Client: The target is YybR, an uncharacterized HTH-type transcriptional regulator from Bacillus subtilis.

Target sequence: MSEKKNIYPNKEGCPVEFTLDVIGGKWKGILFYHMIDGKKRFNEFRRICPSITQRMLTLQLRELEADGIVHREVYHQVPPKVEYSLTEFGRTLEPIVLQMKEWGESNRDVLESYRSNGLVKDQQK

Starting minibinder: PSIAELAREMDRLEQEIQYYMALRKQIPDENSPEYKKIDDKIDELGFQFFMVDRQYEKAKAEAAAQ

The predicted pose of the binder on its target:
Amino acid sequence: MSEKKNIYPNKEGCPVEFTLDVIGGKWKGILFYHMIDGKKRFNEFRRICPSITQRMLTLQLRELEADGIVHREVYHQVPPKVEYSLTEFGRTLEPIVLQMKEWGESNRDVLESYRSNGLVKDQQK
Amino acid sequence: PSIAELAREMDRLEQEIQYYMALRKQIPDENSPEYKKIDDKIDELGFQFFMVDRQYEKAKAEAAAQ
Repeated sequence: MSEKKNIYPNKEGCPVEFTLDVIGGKWKGILFYHMIDGKKRFNEFRRICPSITQRMLTLQLRELEADGIVHREVYHQVPPKVEYSLTEFGRTLEPIVLQMKEWGESNRDVLESYRSNGLVKDQQK
Repeated sequence: PSIAELAREMDRLEQEIQYYMALRKQIPDENSPEYKKIDDKIDELGFQFFMVDRQYEKAKAEAAAQ
């Protein structure tokens, strides 16, 4: 029986894919961005991003915590309080997330122009 | 409580949070006692959600281990 080589695709995979596995998707970058200026409770996230559900918010924060990006602190007081903040490791992603913000601010009009031209072209056919 | 019951409880808590978020939106002064009372209620519901979510994840992990 030949021995199968145990080559892990992620071990030799694209570093961008690895980064996207950590911070990709709709919500993780947004939540990260809003923790740059300090710790947040879930209520604060819901106010900033009202369309996120509590289930999605809890899942996203749990995954960020599992990856070592976010710290969760439970304060045993009355009533109990849960706060989320960026870890030292998590803050190494800050330049990436700030660049995402910069690009979004700089290119919204250009992107919307392309999208509007696509709609006009479809209508003319 | 079953995995299904825990999921339903999380759905109920989401509906309550949405209700109080809508009430809060109607209060323009974020420093008013009315705003703070609703804000505290939303925090309380969020903590209840956090506790139910922990039970839910534990129940799922135990079921997967069997």

Consultant: All structures and effects on binding discussed here are computed predictions, not measurements.

Client: What does E14L+F49Y do? Binder E14 forms a salt bridge with target R46, touches T53 and hydrogen-bonds to the Q54 backbone, while binder F49 rests against target Q54 and R55.

Consultant: It is predicted to weaken binding greatly, and no reliable pose emerges. Leucine cannot make glutamate's polar bonds, a plausible cause, though F49Y may contribute.

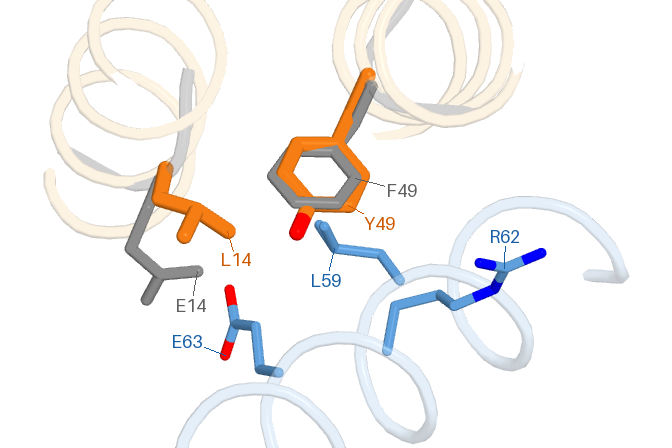
E14L+F49Y near target L59, R62 and E63, with the old binder laid onto the new pose, old side chains gray, new ones orange and target residues blue. Here and below, any dashes link polar atoms that lie close in one sampled model; the text counts only contacts that most of the models share.

Client: And F47Y? Binder F47 lies against target P80 and V82.

Consultant: Predicted affinity is about the same, so the baseline stays. Tyrosine keeps both contacts, suggesting that its hydroxyl adds little.

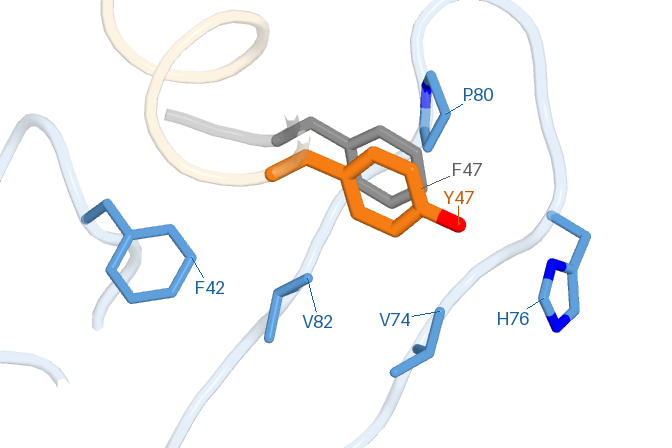
F47Y with target V74, P80 and V82.

Client: What about E14L+G46M? It replaces the glutamate paired with target R46 and a glycine that grazes target F42.

Consultant: Predicted affinity is far lower, and the binder's placement is uncertain. The recurrence of E14L casts suspicion on it, but methionine's effect cannot be separated.

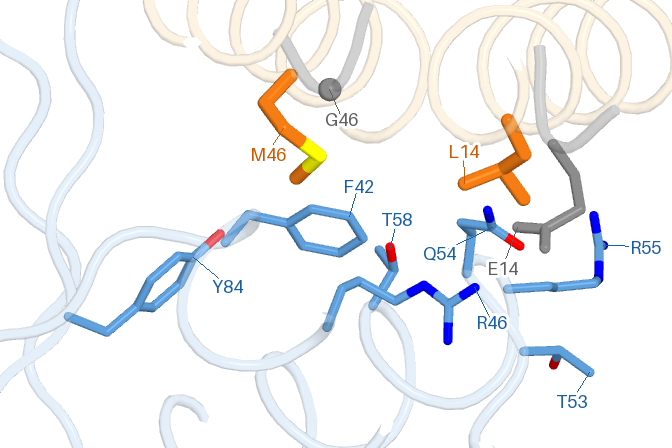
E14L+G46M with target F42, R46, T53 and Q54.

Client: E14W+F50V changes that glutamate again, plus a ring touching target R72 and V74. How does it fare?

Consultant: It is expected to reduce affinity sharply, again without a dependable pose. Tryptophan cannot supply the lost charge, and valine may be too short to replace the ring.

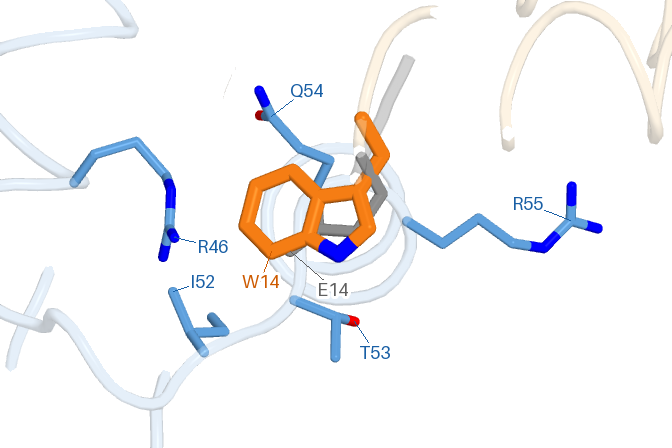
E14W with target R46, T53 and Q54.

Client: In A7D+R54Q, binder A7 only brushes target R55, and binder R54 has no consistent partner. What happens?

Consultant: This mutant is predicted to strengthen binding and becomes the baseline. Binder D7 forms a salt bridge with target R55, which binder M10 now touches too, and binder Q54 grazes target R72. Both mutations make the binder more negative, which probably suits this arginine-rich surface.

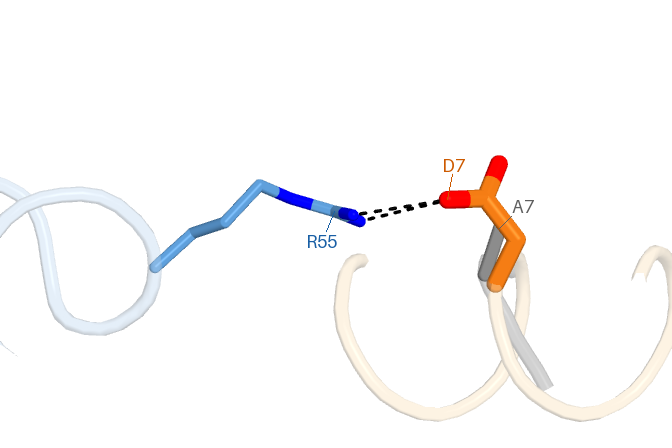
A7D with target R55.

Client: And D53W? Binder D53 touches target T58 and pairs with the charge of target R62.

Consultant: Predicted affinity is higher, and W53 joins the baseline. Its ring lies across T58, L59 and R62 on a target helix. That broad packing apparently outweighs the lost salt bridge.

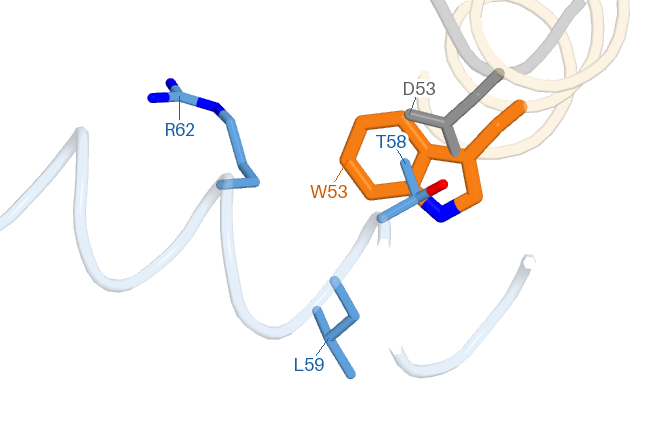
D53W with target T58, L59 and R62.

Client: What does G46S do, where the glycine lightly touches target F42 and Q54?

Consultant: It is predicted to weaken binding. Serine settles against target F42, but binder M21 loses target P50, and binder R24 loses its bond to the target N43 backbone. Even a small side chain may shift the fit here.

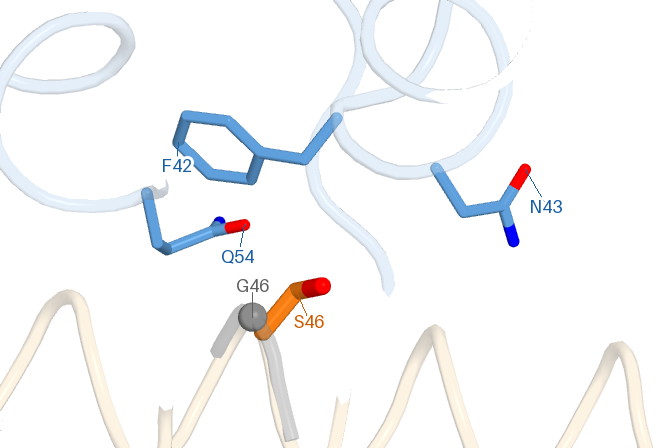
G46S with target F42, N43 and Q54.

Client: How about F50W+W53D? Binder F50 touches target R72, and binder W53 covers target T58, L59 and R62.

Consultant: Predicted affinity hardly moves, so the baseline stands. Binder W50 reaches target F42, T58, R62, R72 and Y84, while binder D53 regains its salt bridge. The wider contact at 50 may offset the ring lost at 53.

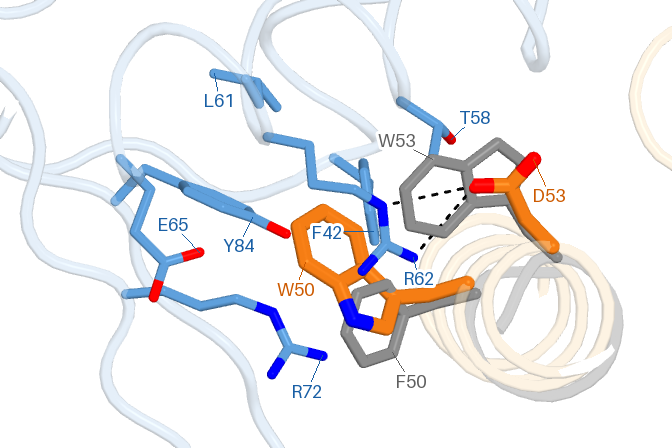
F50W+W53D with target F42, T58, R62, R72 and Y84.

Client: D7A+F47Y changes the aspartate paired with target R55 and the ring on target P80 and V82. What follows?

Consultant: Affinity is expected to stay level, and neither mutation is kept. Binder positions 7 and 11 lose their salt bridges to target R55, but binder Y56 hydrogen-bonds to it, perhaps compensating. Binder Y47 packs as phenylalanine does.

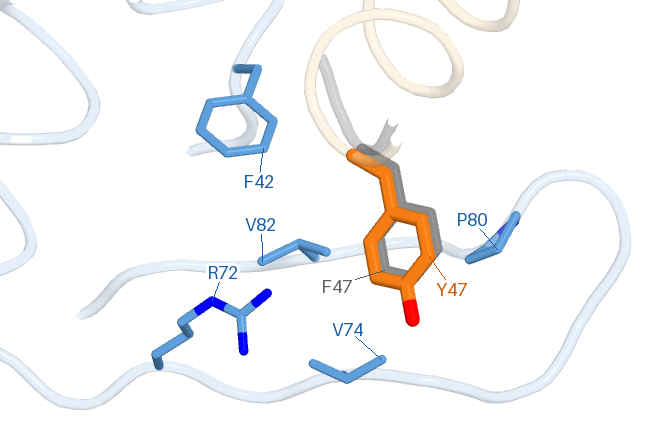
F47Y with target F42, P80 and V82.

Client: And D40N+F50W? Binder D40 skims target R41, and binder F50 leans on target R72.

Consultant: The pair is expected to reduce affinity. Binder N40 only brushes target R41 and P79, and binder W50 reaches just target R72. The neighbouring binder W53 may restrict it, though losing a negative charge could also matter.

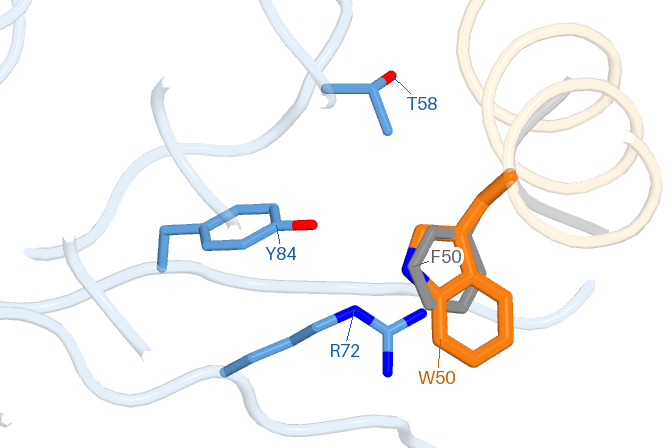
F50W with target T58, R72 and Y84.

Client: What about W53I, replacing the ring over target T58, L59 and R62?

Consultant: Predicted affinity is lower. Isoleucine contacts target R55, T58 and L59 but misses R62. Both tryptophan and aspartate engage that arginine, so reaching it seems useful.

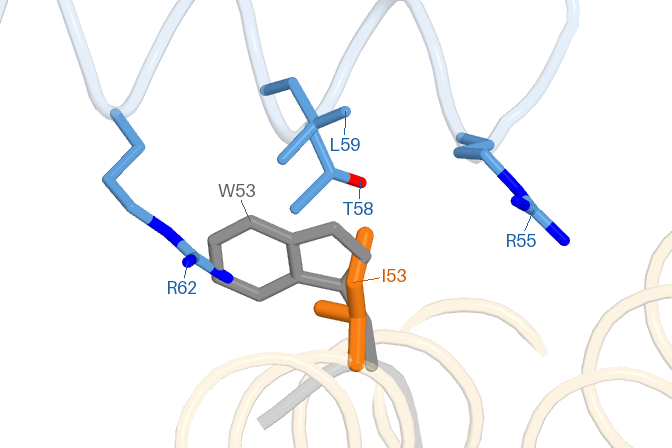
W53I with target R55, T58, L59 and R62.

Client: In D43E+E44M, binder D43 has a salt bridge to target R41 and hydrogen bonds to target N43, while binder E44 touches target P79. What is the result?

Consultant: The mutant is predicted to weaken binding. Binder M44 touches target P79 and P80, but binder E43 loses the salt bridge and the bond to the target N43 backbone. Glutamate may be too long for this arrangement, although neither mutation is isolated.

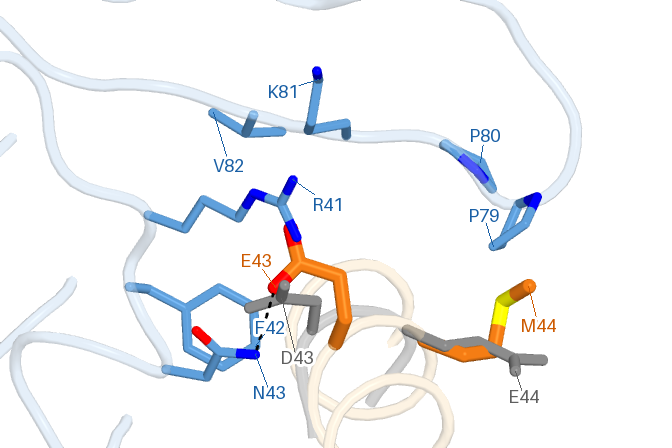
D43E+E44M with target R41, N43, P79 and P80.

Client: And I42L+G46S? Binder I42 sits against target N43, and binder G46 skims target F42 and Q54.

Consultant: This is expected to enhance affinity slightly, and both mutations enter the baseline. Leucine keeps the target N43 contact, binder S46 and F50 meet target F42, and binder D39 pairs with target R41. Since G46S alone is unfavorable, leucine may help accommodate the serine.

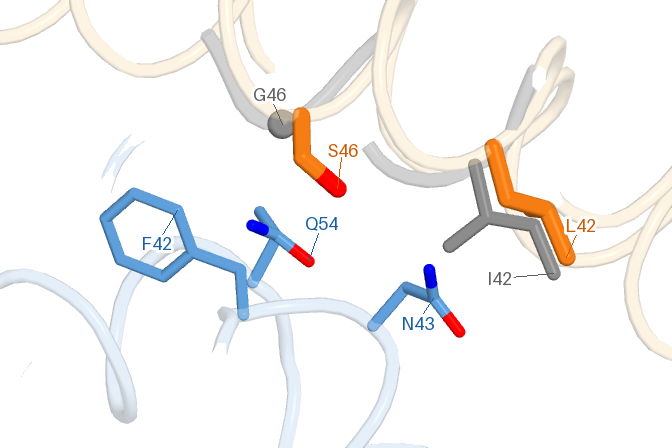
I42L+G46S with target F42, N43 and Q54.

Client: What does S46W+F50Y do? Both old residues touch target F42, and binder F50 also meets target R72.

Consultant: Predicted affinity is much lower. Binder W46 reaches target F42, V82 and Y84, and binder Y50 hydrogen-bonds to target R72, but binder M21, L42 and D43 each lose packing. Bulk at 46 may wedge the surfaces apart.

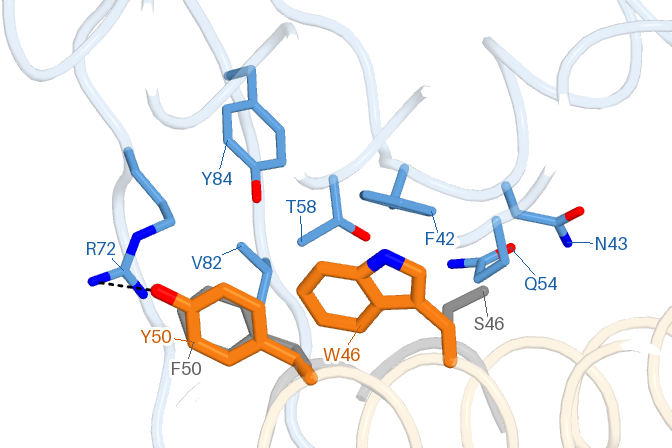
S46W+F50Y with target F42, T58, R72, V82 and Y84.

Client: S46G+W53D restores two starting residues, replacing the serine on target F42 and the ring on target T58, L59 and R62. How does it compare?

Consultant: Predicted binding is essentially unchanged, and the baseline holds. Binder D53 pairs with target R62 again, binder E57 leans on that arginine, and binder F50 regains target V74. These contacts may make up for the lost packing.

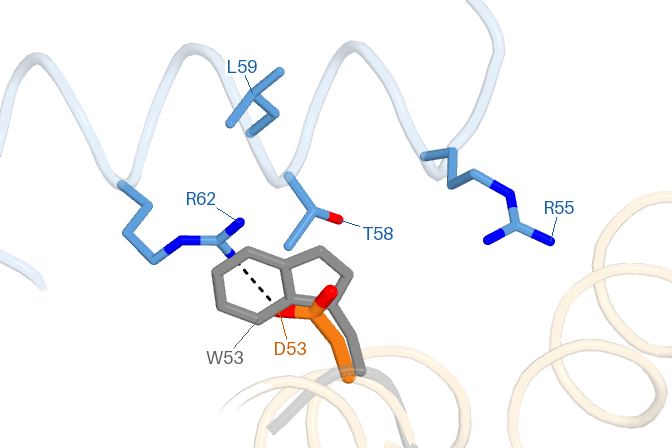
W53D with target T58, L59 and R62.

Client: And M10E+F50W? Binder M10 lies along target R55, and binder F50 against target F42 and R72.

Consultant: It is expected to reduce affinity. Binder E10 adds a salt bridge to target R55, but binder W50 lacks the contact with target F42. Tryptophans at both 50 and 53 again seem a poor match, though M10E may share responsibility.

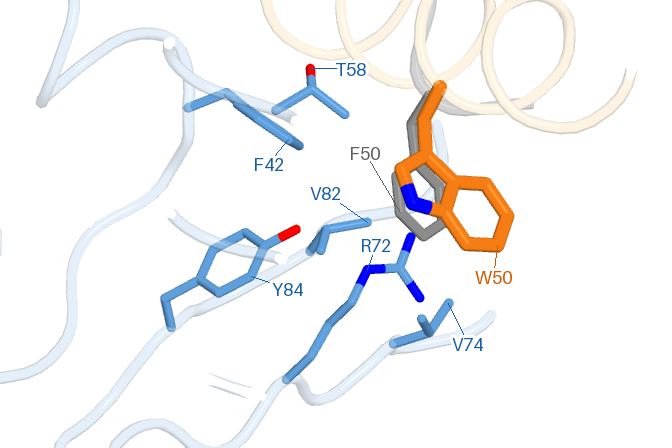
F50W with target F42, R72 and V74.

Client: What about S46N alone, at the serine touching target F42?

Consultant: It is predicted to weaken binding severely. Asparagine keeps that contact and hydrogen-bonds to target N43 and Q54. However, binder E14 slips off target T53, binder M21 leaves target P50, and binder R24 loses a bond to target N43. The larger residue probably gains its bonds at the expense of the surrounding fit.

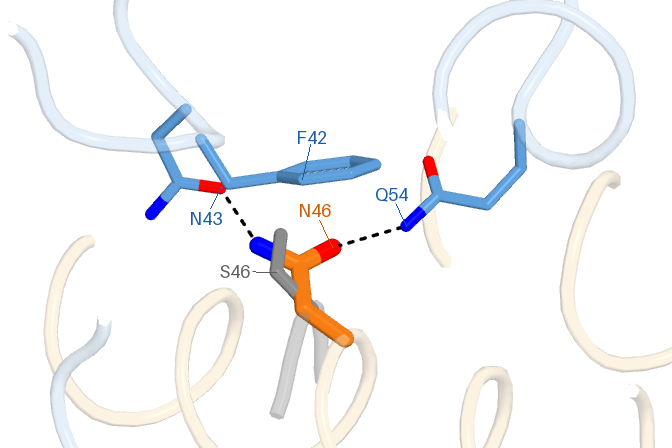
S46N with target F42, N43 and Q54.

Client: In R24Q+D43A, both old residues hydrogen-bond to target N43. Binder R24 also lies against the like-charged target R47, and binder D43 pairs with target R41. What happens?

Consultant: Predicted affinity is far lower. Binder Q24 merely grazes target R47, and binder A43 touches only target P79. Any relief from repulsion is probably outweighed by the lost polar bonds.

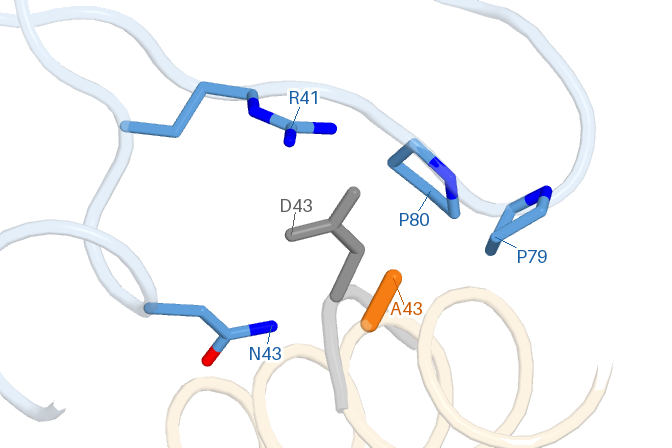
D43A with target R41, N43 and P79.

Client: And L42Y+F49H? Binder L42 contacts target N43, and binder F49 rests on target Q54 and R55.

Consultant: This is expected to reduce affinity greatly. Histidine keeps the same partners, and tyrosine hydrogen-bonds to target R46 and Q54. Binder E14 loses its original contacts and pairs with target R55 instead. Tyrosine may be displacing it, though F49H could contribute.

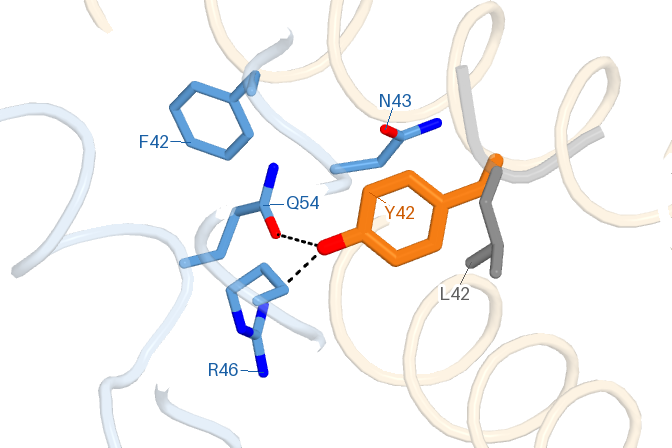
L42Y with target N43, R46 and Q54.

Client: Which design is best overall?

Consultant: The one carrying A7D+I42L+G46S+D53W+R54Q. Its predicted affinity is far higher than the starting design's, and its interface is modelled with confidence.

Final sequence: PSIAELDREMDRLEQEIQYYMALRKQIPDENSPEYKKIDDKLDELSFQFFMVWQQYEKAKAEAAAQ

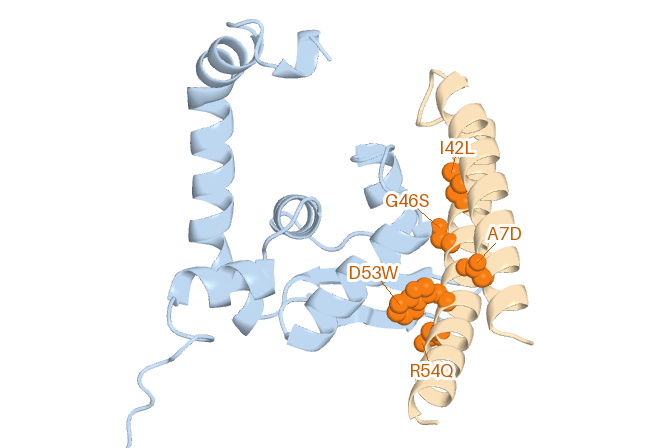
The whole final complex, with the target pale blue, the binder pale orange and side chains that differ from the start as orange spheres.

Client: What does this target want from a binder?

Consultant: The predictions favor acidic side chains facing its arginines: binder E14 at target R46, binder D39 and D43 at target R41, and binder D7 and D11 at target R55. Every mutant replacing binder E14 or D43 fares worse, though always with a second mutation present. The bridges to target R55 appear more replaceable.

Around those charges, they favor nonpolar packing: binder M21 on target P50, binder F47 on target P80 and V82, binder F49 on target Q54 and R55, and binder F50 on target F42 and R72. Tyrosine also serves at binder position 47. Position 53 does best reaching target R62, with tryptophan or, in some combinations, aspartate. Position 46 suits glycine, or serine alongside leucine at 42.

They disfavor larger residues at binder position 46 and, less certainly, tyrosine at 42 or tryptophans at both 50 and 53. Avoid adding a local contact that costs the existing ones around target R41, N43 and R46.